Client: The target is a DUF6883 domain-containing protein from Cytophagia: MSLLPFGEKAIVSLEKLTEYVLSETHEEGKNKARVFRNLLEITKEDACKLKEMIQTAVLVNEAKEGKIDRFGKRYSVDFEVKSPTNEVVTIRTGWIVRNDSPYPNFVTCFVLKN

My starting antibody Fv is: VH: QVQLVQSGAEMKKPGASVKVSCKASGYTSTTSFIHWVRQAPGQGLEWMGWINLELPLANYAQKFQDWVTMTRDTSINTAYMELRLRSDDTAVYYCARAPLRDGRLVIEDWGQGTLVTVSS VL: DIQMTQSPSFLSASVGDRVTITCRASQGVSNYLAWYQQKPGKAPKLLIYAASNLHRGVPSRFGGSGSGTEFTLTISSLQPEDFATYYCQQSLGVPPTFGPGTKVEIK

In silico complex, binder last:
Amino acid sequence: MSLLPFGEKAIVSLEKLTEYVLSETHEEGKNKARVFRNLLEITKEDACKLKEMIQTAVLVNEAKEGKIDRFGKRYSVDFEVKSPTNEVVTIRTGWIVRNDSPYPNFVTCFVLKN
Amino acid sequence: QVQLVQSGAEMKKPGASVKVSCKASGYTSTTSFIHWVRQAPGQGLEWMGWINLELPLANYAQKFQDWVTMTRDTSINTAYMELRLRSDDTAVYYCARAPLRDGRLVIEDWGQGTLVTVSS
Amino acid sequence: DIQMTQSPSFLSASVGDRVTITCRASQGVSNYLAWYQQKPGKAPKLLIYAASNLHRGVPSRFGGSGSGTEFTLTISSLQPEDFATYYCQQSLGVPPTFGPGTKVEIK
């Protein structure tokens, strides 16, 4: 297994983090956002930090290939984070490399509860 | 110029813990990782894991995941590695900094090493 | 894990000799390959990164080449201060892994 293709060019939309991933009022994302707050003390105000973490993490963590469909090829990158209580928590990030571009586009991320 | 200064040599018994410090001086960025690498006497280099000094990111080699705790104190740019020792853990423990270069994490600066001797 | 091998394990050479050390990866690592020099009692020092790029301050007699699964470190004219152990390391795979080392001794 290898790193995310062109991971050094990965762009994570700050708006997607503030308005979806970390939004505790978003209909589809609120439960994921609550887990970020509860386990990692990461809220909307930390969106810049989370973006930095994700863009850094893809440089050093294995990418797993997902499905290929008419939109492109999907990847996931999991990375470990030290919680405020110094426990290891895993975040999963989802990516798509669209058919018309070699660069990975950030889709979503969430904390893995196991 | 970045310098990494490690705590001094330790002599311990099996079952004790050791906590090695690694203070970074000079420029530090969020893309810099502090790696921990050990070298048993007469042996090669064994990667143990890394921790980032500014972001709450860490990764452990699977072999060490239950025996090693890596922590950091960002206010003094110091990384720590704590190991629960067994009789075969005698080694020099290095910290090393890996800045980002052309999209690559390259281990560039090494601490002087900390000899941990485990005697029965 | 990506296994790294080196050959030879040791070699004896004279000052002025051309020395070549080979490193092989169990899977392709593109050019995510670094070389380190270590003298007894000292920490390793970075020589080469990205397979062929000379780290700042490293003498031009050191060179690196290769990509994928096979890499070489060359010392074009061995100097007295070059007697050391040399390690390769890949950083494309997770975890990063080191080769077992090549010891260069004075003949």
């Amino acid at each position: 297994m290898s790193l995310l293709p062109f991971g050094e060019k990965a762009i994570v939309s700050l708006e997607k983090l503030t308005e979806y991933v970390l939004s505790e009022t978003h209909e589809e994302g609120k439960n994921k956002a609550r887990v970020f707050r509860n386990l990692l003390e990461i809220t909307k105000e930390d969106a810049c930090k989370l973006k930095e973490m994700i863009q850094t993490a893809v440089l050093v963590n294995e990418a797993k290939e997902g499905k290929i469909d008419r939109f492109g090829k999907r990847y996931s990158v999991d990375f470990e984070v030290k919680s405020p209580t110094n426990e290891v928590v895993t975040i999963r990030t989802g990516w798509i490399v669209r058919n018309d571009s070699p660069y990975p586009n950030f889709v979503t991320c969430f904390v893995l509860k196991n | 110029q970045v310098q990494l200064v490690q705590s001094g040599a330790e002599m311990k018994k099996p079952g004790a813990s050791v906590k090695v410090s690694c203070k970074a001086s000079g420029y530090t960025s969020t893309t810099s990782f502090i790696h921990w690498v050990r070298q048993a006497p007469g042996q090669g280099l064994e990667w143990m894991g890394w921790i980032n000094l500014e972001l709450p990111l860490a990764n452990y080699a699977q072999k060490f995941q239950d025996w090693v705790t890596m922590t950091r104190d960002t206010s003094i740019n110091t990384a720590y590695m704590e190991l629960r020792l067994r009789s075969d853990d005698t080694a020099v423990y290095y910290c090393a900094r890996a800045p980002l270069r052309d999209g690559r994490l390259v281990i560039e600066d090494w601490g002087q090493g900390t000899l941990v001797t485990v005697s029965s | 894990d990506i296994q790294m091998t080196q050959s030879p394990s040791f070699l004896s050479a004279s000052v002025g000799d051309r020395v070549t050390i080979t490193c092989r990866a169990s899977q392709g690592v593109s050019n995510y390959l670094a070389w380190y020099q270590q003298k007894p009692g000292k920490a390793p020092k970075l020589l080469i990164y990205a397979a062929s790029n000379l780290h700042r301050g490293v003498p031009s007699r050191f060179g690196g080449s290769g990509s994928g699964t096979e890499f070489t470190l060359t010392i074009s004219s061995l100097q007295p201060e070059d007697f050391a152990t040399y390690y390769c390391q890949q950083s494309l795979g997770v975890p990063p892994t080191f080769g077992p080392g090549t010891k260069v001794e004075i003949k």

How does it sit?

Consultant: Structures and outcomes here are computed, not measured, and each effect comes from comparing predicted interfaces. Numbering is sequential along each chain.

Heavy CDR-H2 lies across a target helix and strand, with Leu55, Pro56 and Leu57 around target Met53. Heavy Pro56, Tyr60 and Met70 hydrogen-bond to target Lys82. Farther along the helix, heavy Phe33, Trp50 and Leu105 cover target Val60, while light CDR-L3 reaches target Leu3, Asn61 and Glu62. Each variant is compared with the parent, the best design so far.

Client: What does light p.Ser91Asp/p.Gly93Glu do?

Consultant: It ranks far worse. These CDR-L3 residues only graze target Leu3 and Met1 in the parent, and the variant has no reliable pose. Two acids may be costly beside those nonpolar side chains.

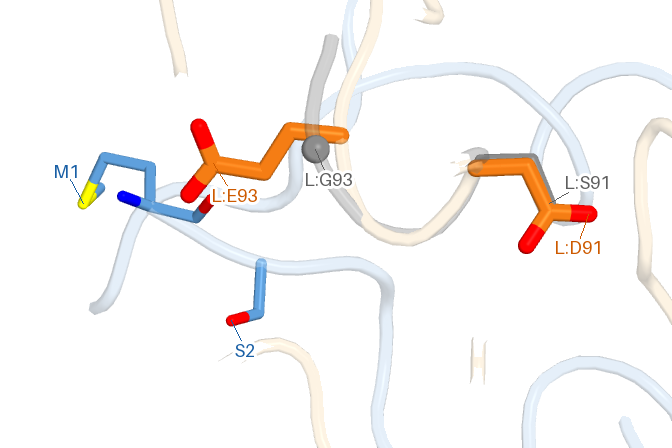
Light p.Ser91Asp/p.Gly93Glu, overlaid on the parent's pose near target Met1 and Ser2, with old side chains gray, new ones orange and target residues blue. Dashes in these pictures mark polar contacts in a single prediction; the text goes by what most predictions agree on, which may be fewer bonds.

Client: And heavy p.Pro56Asp/p.Leu105Phe?

Consultant: Computed binding drops sharply. Heavy Pro56 rests against target Met53 and Val81, and Leu105, in CDR-H3, against Val60. Charge at one nonpolar contact or bulk at the other could hurt, but the placement is too uncertain to tell.

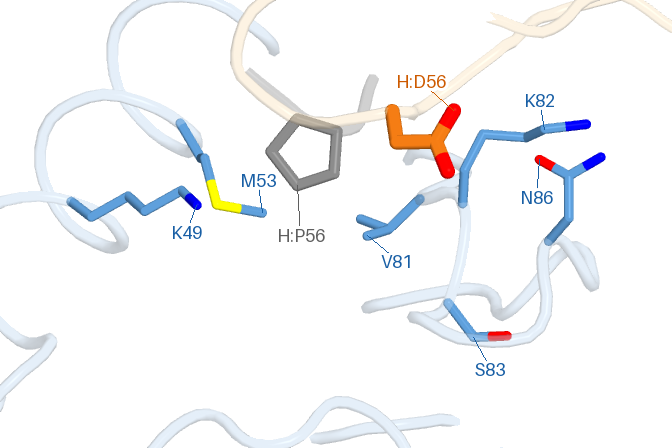
Heavy p.Pro56Asp, overlaid on the parent's pose near target Met53, Val81 and Lys82.

Client: What about heavy p.Pro56Thr with light p.Tyr32Leu?

Consultant: This ranks much worse, with no dependable pose. Light Tyr32, in CDR-L1, only brushes target Leu3, so I suspect the lost proline, whose ring may hold CDR-H2 in shape for its backbone bond to target Lys82.

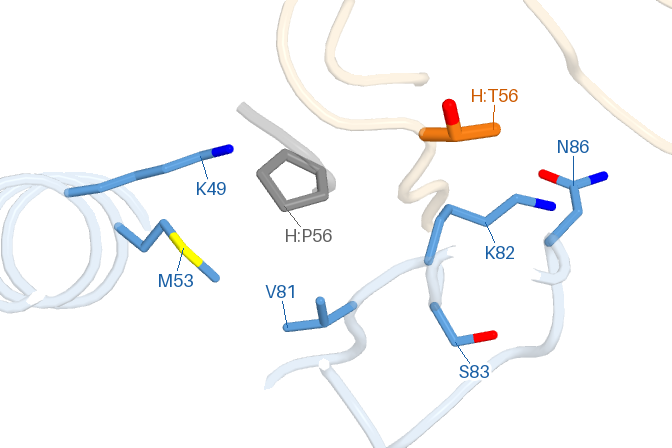
Heavy p.Pro56Thr, overlaid on the parent's pose near target Met53, Val81 and Lys82.

Client: How does heavy p.Leu55Pro/p.Gly103Gln fare?

Consultant: Predicted binding falls steeply, and the binder's position becomes unclear. Heavy Leu55 spans target Lys49, Glu52, Met53 and Thr56, a stretch that proline probably cannot cover. Heavy Gly103, in CDR-H3, just skims target Glu8, though replacing it could strain the loop.

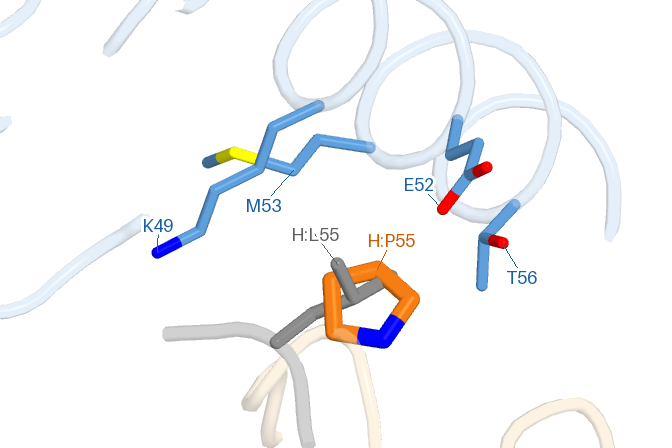
Heavy p.Leu55Pro beside target Lys49, Glu52, Met53 and Thr56.

Client: And heavy p.Thr30Pro with light p.Val29Ile?

Consultant: That ranks worse, without a trustworthy pose. Heavy Thr30, in CDR-H1, lightly touches target Glu52 and Thr56, and light Val29, in CDR-L1, makes no steady contact. So little contact does not explain the loss, though loop shape might.

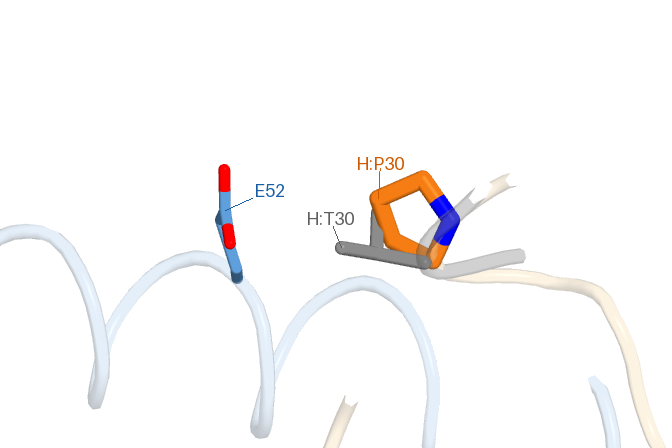
Heavy p.Thr30Pro beside target Glu52.

Client: What happens with heavy p.Leu55Arg and light p.Ser91Arg?

Consultant: Computed binding goes far down, and no clear pose emerges. Heavy position 55 trades its nonpolar fit on the helix for a positive charge near target Lys49, while light position 91 gains a long charged chain near target Leu3. Either could be responsible.

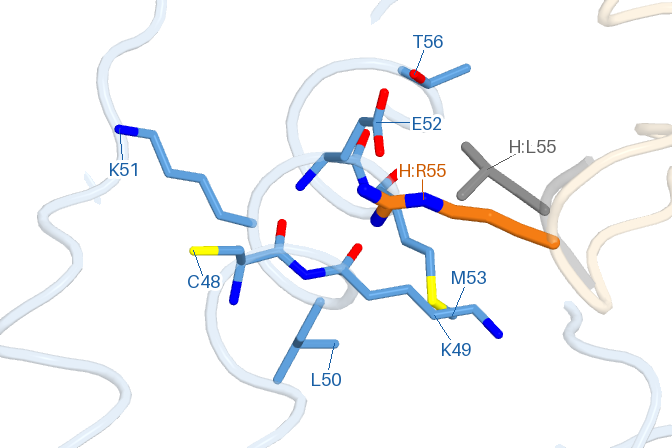
Heavy p.Leu55Arg, overlaid on the parent's pose near target Lys49, Glu52, Met53 and Thr56.

Client: What about heavy p.Pro56Gln with light p.Leu92Lys?

Consultant: The pair ranks far worse. Both mutations put polar side chains at nonpolar contacts, heavy Pro56 on target Met53 and Val81, and light Leu92 on target Leu3. That may be why the binder has no settled placement.

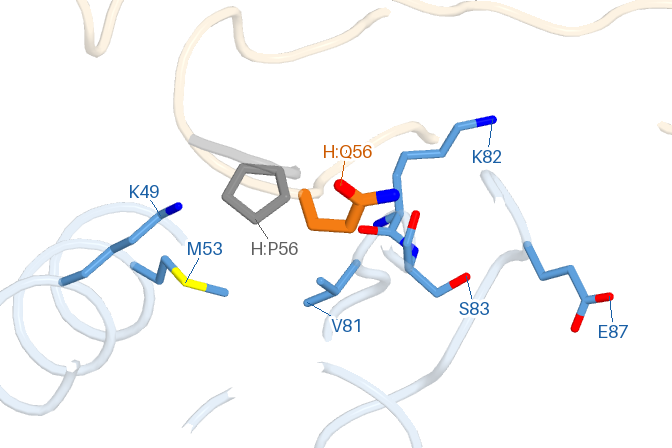
Heavy p.Pro56Gln, overlaid on the parent's pose near target Met53, Val81 and Lys82.

Client: And heavy p.Thr31Leu/p.Pro56Trp?

Consultant: There is a large fall in predicted binding, and the pose is unreliable. Heavy Thr31, in CDR-H1, has no steady contact to lose. Tryptophan is nonpolar, but may not fit proline's place between helix and strand.

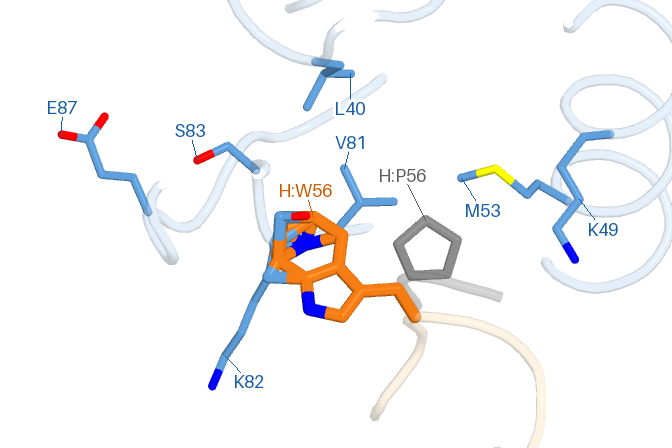
Heavy p.Pro56Trp near target Met53, Val81 and Lys82.

Client: How about heavy p.Ala58Leu with light p.Leu92Tyr?

Consultant: Computed binding goes up, making this the parent. Heavy Ala58, in CDR-H2, hardly reaches target Glu80 and Lys82, whereas leucine lies against both, plus Val81 and Val88. Light position 92 shifts from target Leu3 to Ser2, and heavy Pro56 loses target Val81. Fuller coverage of the strand plausibly helps, though tyrosine may contribute too.

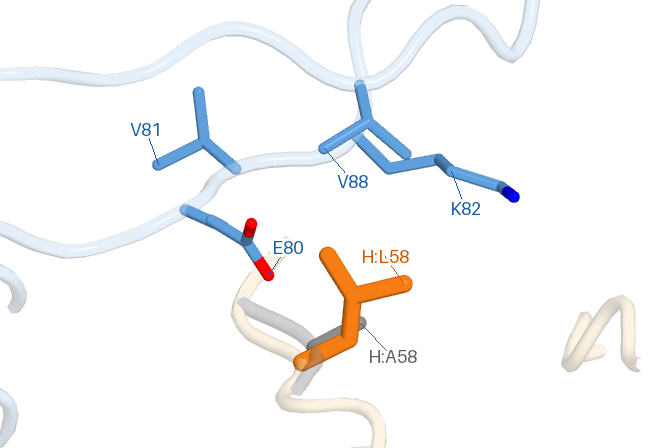
Heavy p.Ala58Leu beside target Glu80, Val81, Lys82 and Val88.

Client: What does heavy p.Ser32Asp with light p.Val94Tyr do?

Consultant: It ranks worse. Light position 94, in CDR-L3, moves from target Asn61 to Val60, while heavy position 32, in CDR-H1, has no steady contact before or after. These contacts give no clear reason.

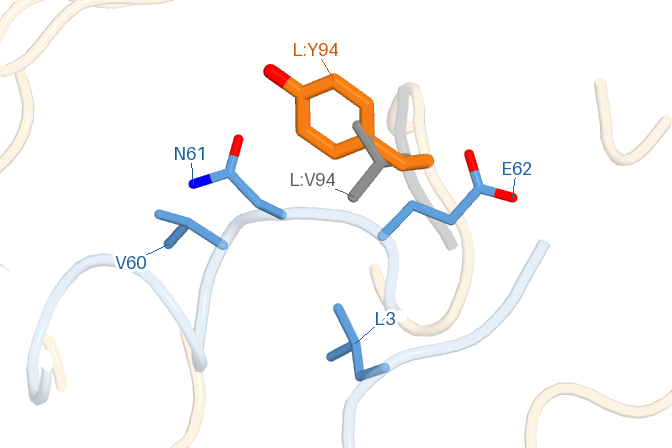
Light p.Val94Tyr near target Leu3, Val60, Asn61 and Glu62.

Client: And light p.Gly93Lys/p.Val94Tyr?

Consultant: This ranks better and becomes the parent. Light Tyr94 leaves target Asn61 to lie against Met1 and hydrogen-bond to the Val60 backbone. Light Lys93 brushes target Met1, where glycine had no steady contact, and light Tyr92 gains a backbone-to-backbone bond with Met1. Since Tyr94 also appears in the previous variant, its partner matters: Lys93 may help position the loop, or heavy Asp32 may have been harmful.

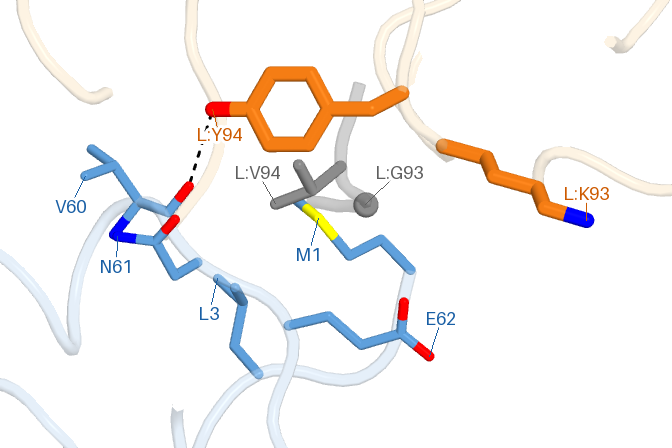
Light p.Gly93Lys/p.Val94Tyr near target Met1, Val60 and Asn61.

Client: What about light p.Asn31Tyr/p.Tyr92Arg?

Consultant: Predicted binding goes down. Light Tyr92 both rests on target Met1 and bonds to its backbone, while arginine merely grazes it. Light position 31, in CDR-L1, has no steady contact either way, so losing the hold on Met1 is the likelier cause.

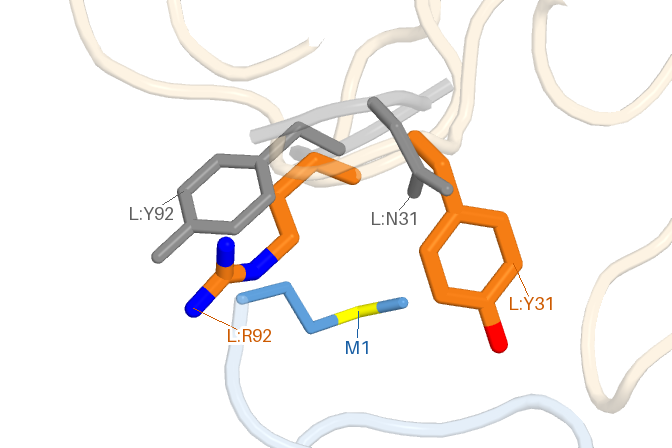
Light p.Asn31Tyr/p.Tyr92Arg with target Met1.

Client: And heavy p.Phe33Thr/p.Pro56Leu?

Consultant: It ranks far worse, with no credible pose. Threonine is probably too small to replace heavy Phe33, in CDR-H1, across target Thr56 and Val60. Leucine might still suit target Met53, but lacks proline's backbone constraint.

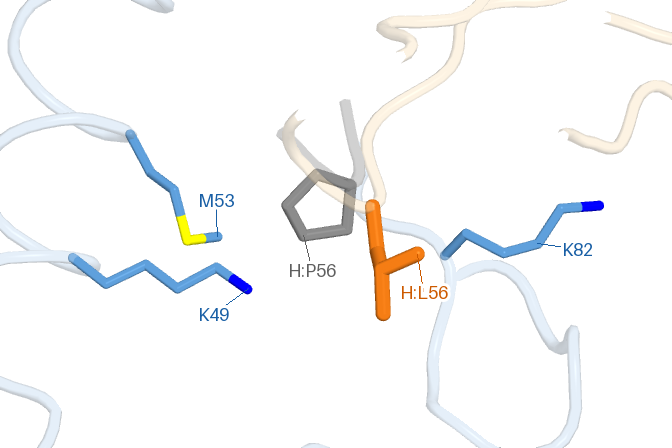
Heavy p.Pro56Leu, overlaid on the parent's pose near target Lys49, Met53 and Lys82.

Client: How does heavy p.Thr31Lys with light p.Ser91Asn fare?

Consultant: Computed binding rises, and both mutations pass into the parent. Heavy Lys31 reaches target Thr56, where threonine made no steady contact, presumably thanks to its longer chain. Light position 91 now has no steady contact as either residue, although an indirect benefit is possible.

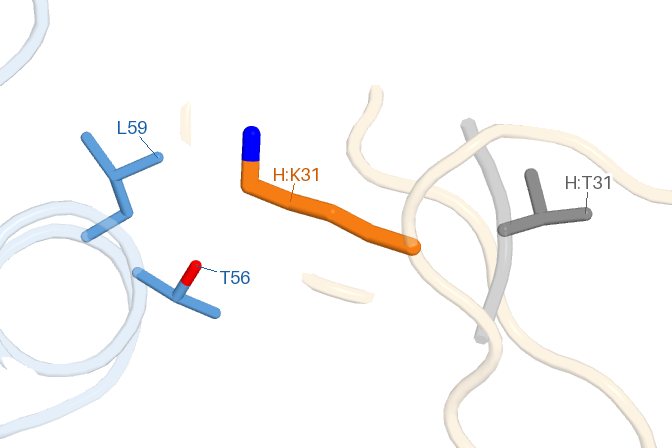
Heavy p.Thr31Lys near target Thr56 and Leu59.

Client: What about heavy p.Pro56Asp/p.Leu57Ile?

Consultant: That ranks worse. Heavy Asp56 keeps the backbone bond to target Lys82 but loses Met53, while heavy Ile57 retains leucine's contacts with target Met53, Thr56 and Phe79. Heavy Leu58 also loses target Glu80, and heavy Arg72 comes close to the like-charged target Lys49. Looser packing and repulsion may both count.

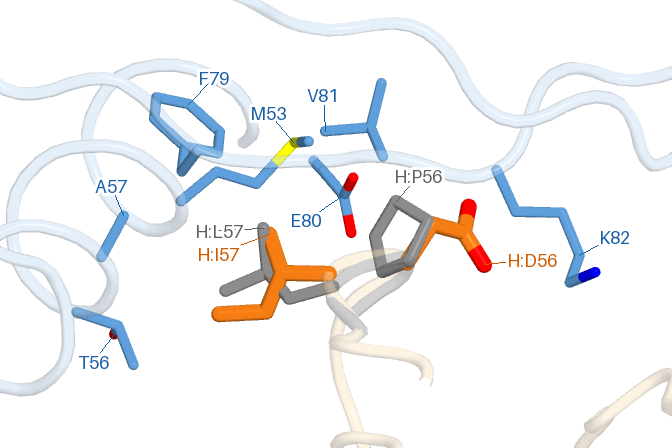
Heavy p.Pro56Asp/p.Leu57Ile near target Met53, Thr56, Phe79 and Lys82.

Client: And heavy p.Pro56Arg with light p.Tyr94Thr?

Consultant: Down goes the computed binding. Heavy Arg56 keeps the backbone pairing and adds hydrogen bonds to the backbones of target Leu40 and Lys82, and heavy Leu58 picks up target Val88. However, heavy positions 56 and 57 both lose target Met53, and light Thr94 gives up target Met1 and the bond to Val60. The gains apparently cannot repay those losses.

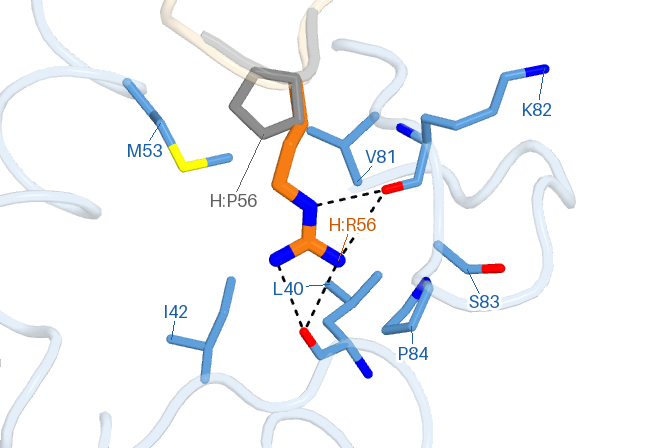
Heavy p.Pro56Arg near target Leu40, Met53 and Lys82.

Client: Which design is best overall?

Consultant: The one carrying heavy p.Thr31Lys/p.Ala58Leu and light p.Ser91Asn/p.Leu92Tyr/p.Gly93Lys/p.Val94Tyr. It ranks far better than the start and has a confidently predicted interface. Its sequence is: VH: QVQLVQSGAEMKKPGASVKVSCKASGYTSTKSFIHWVRQAPGQGLEWMGWINLELPLLNYAQKFQDWVTMTRDTSINTAYMELRLRSDDTAVYYCARAPLRDGRLVIEDWGQGTLVTVSS VL: DIQMTQSPSFLSASVGDRVTITCRASQGVSNYLAWYQQKPGKAPKLLIYAASNLHRGVPSRFGGSGSGTEFTLTISSLQPEDFATYYCQQNYKYPPTFGPGTKVEIK

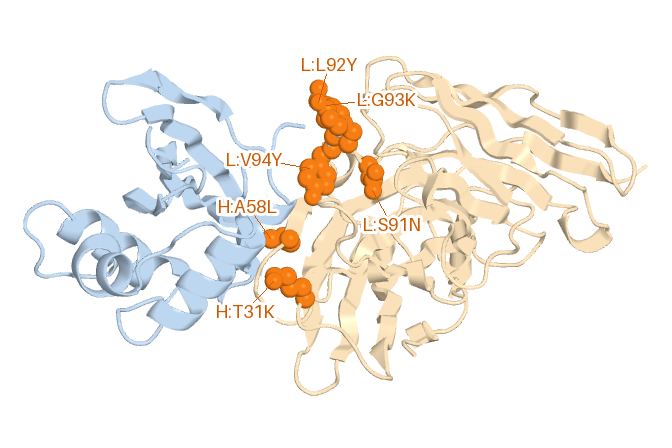
The final complex, with the target pale blue, the binder pale orange and side chains that differ from the start as orange spheres.

Client: So what does this target want from a binder?

Consultant: The predictions favor nonpolar cover along its helix: heavy Leu55, Pro56 and Leu57 around target Met53, heavy Phe33, Trp50 and Leu105 on target Val60, and heavy Leu100 on target Leu59, with the long heavy Lys31 reaching target Thr56. On the strand, they favor leucine at heavy position 58 and hydrogen bonds from heavy Pro56, Tyr60 and Met70 to target Lys82. Target Met1 offers another anchor, held by light Tyr92, Lys93 and Tyr94, with heavy Arg104 bonding to its backbone.

They disfavor replacing heavy Pro56 or Leu55, shrinking heavy Phe33 or light Tyr94, and placing charges at light positions 91 and 92. Every variant pairs two mutations, so these preferences for individual residues remain inferences.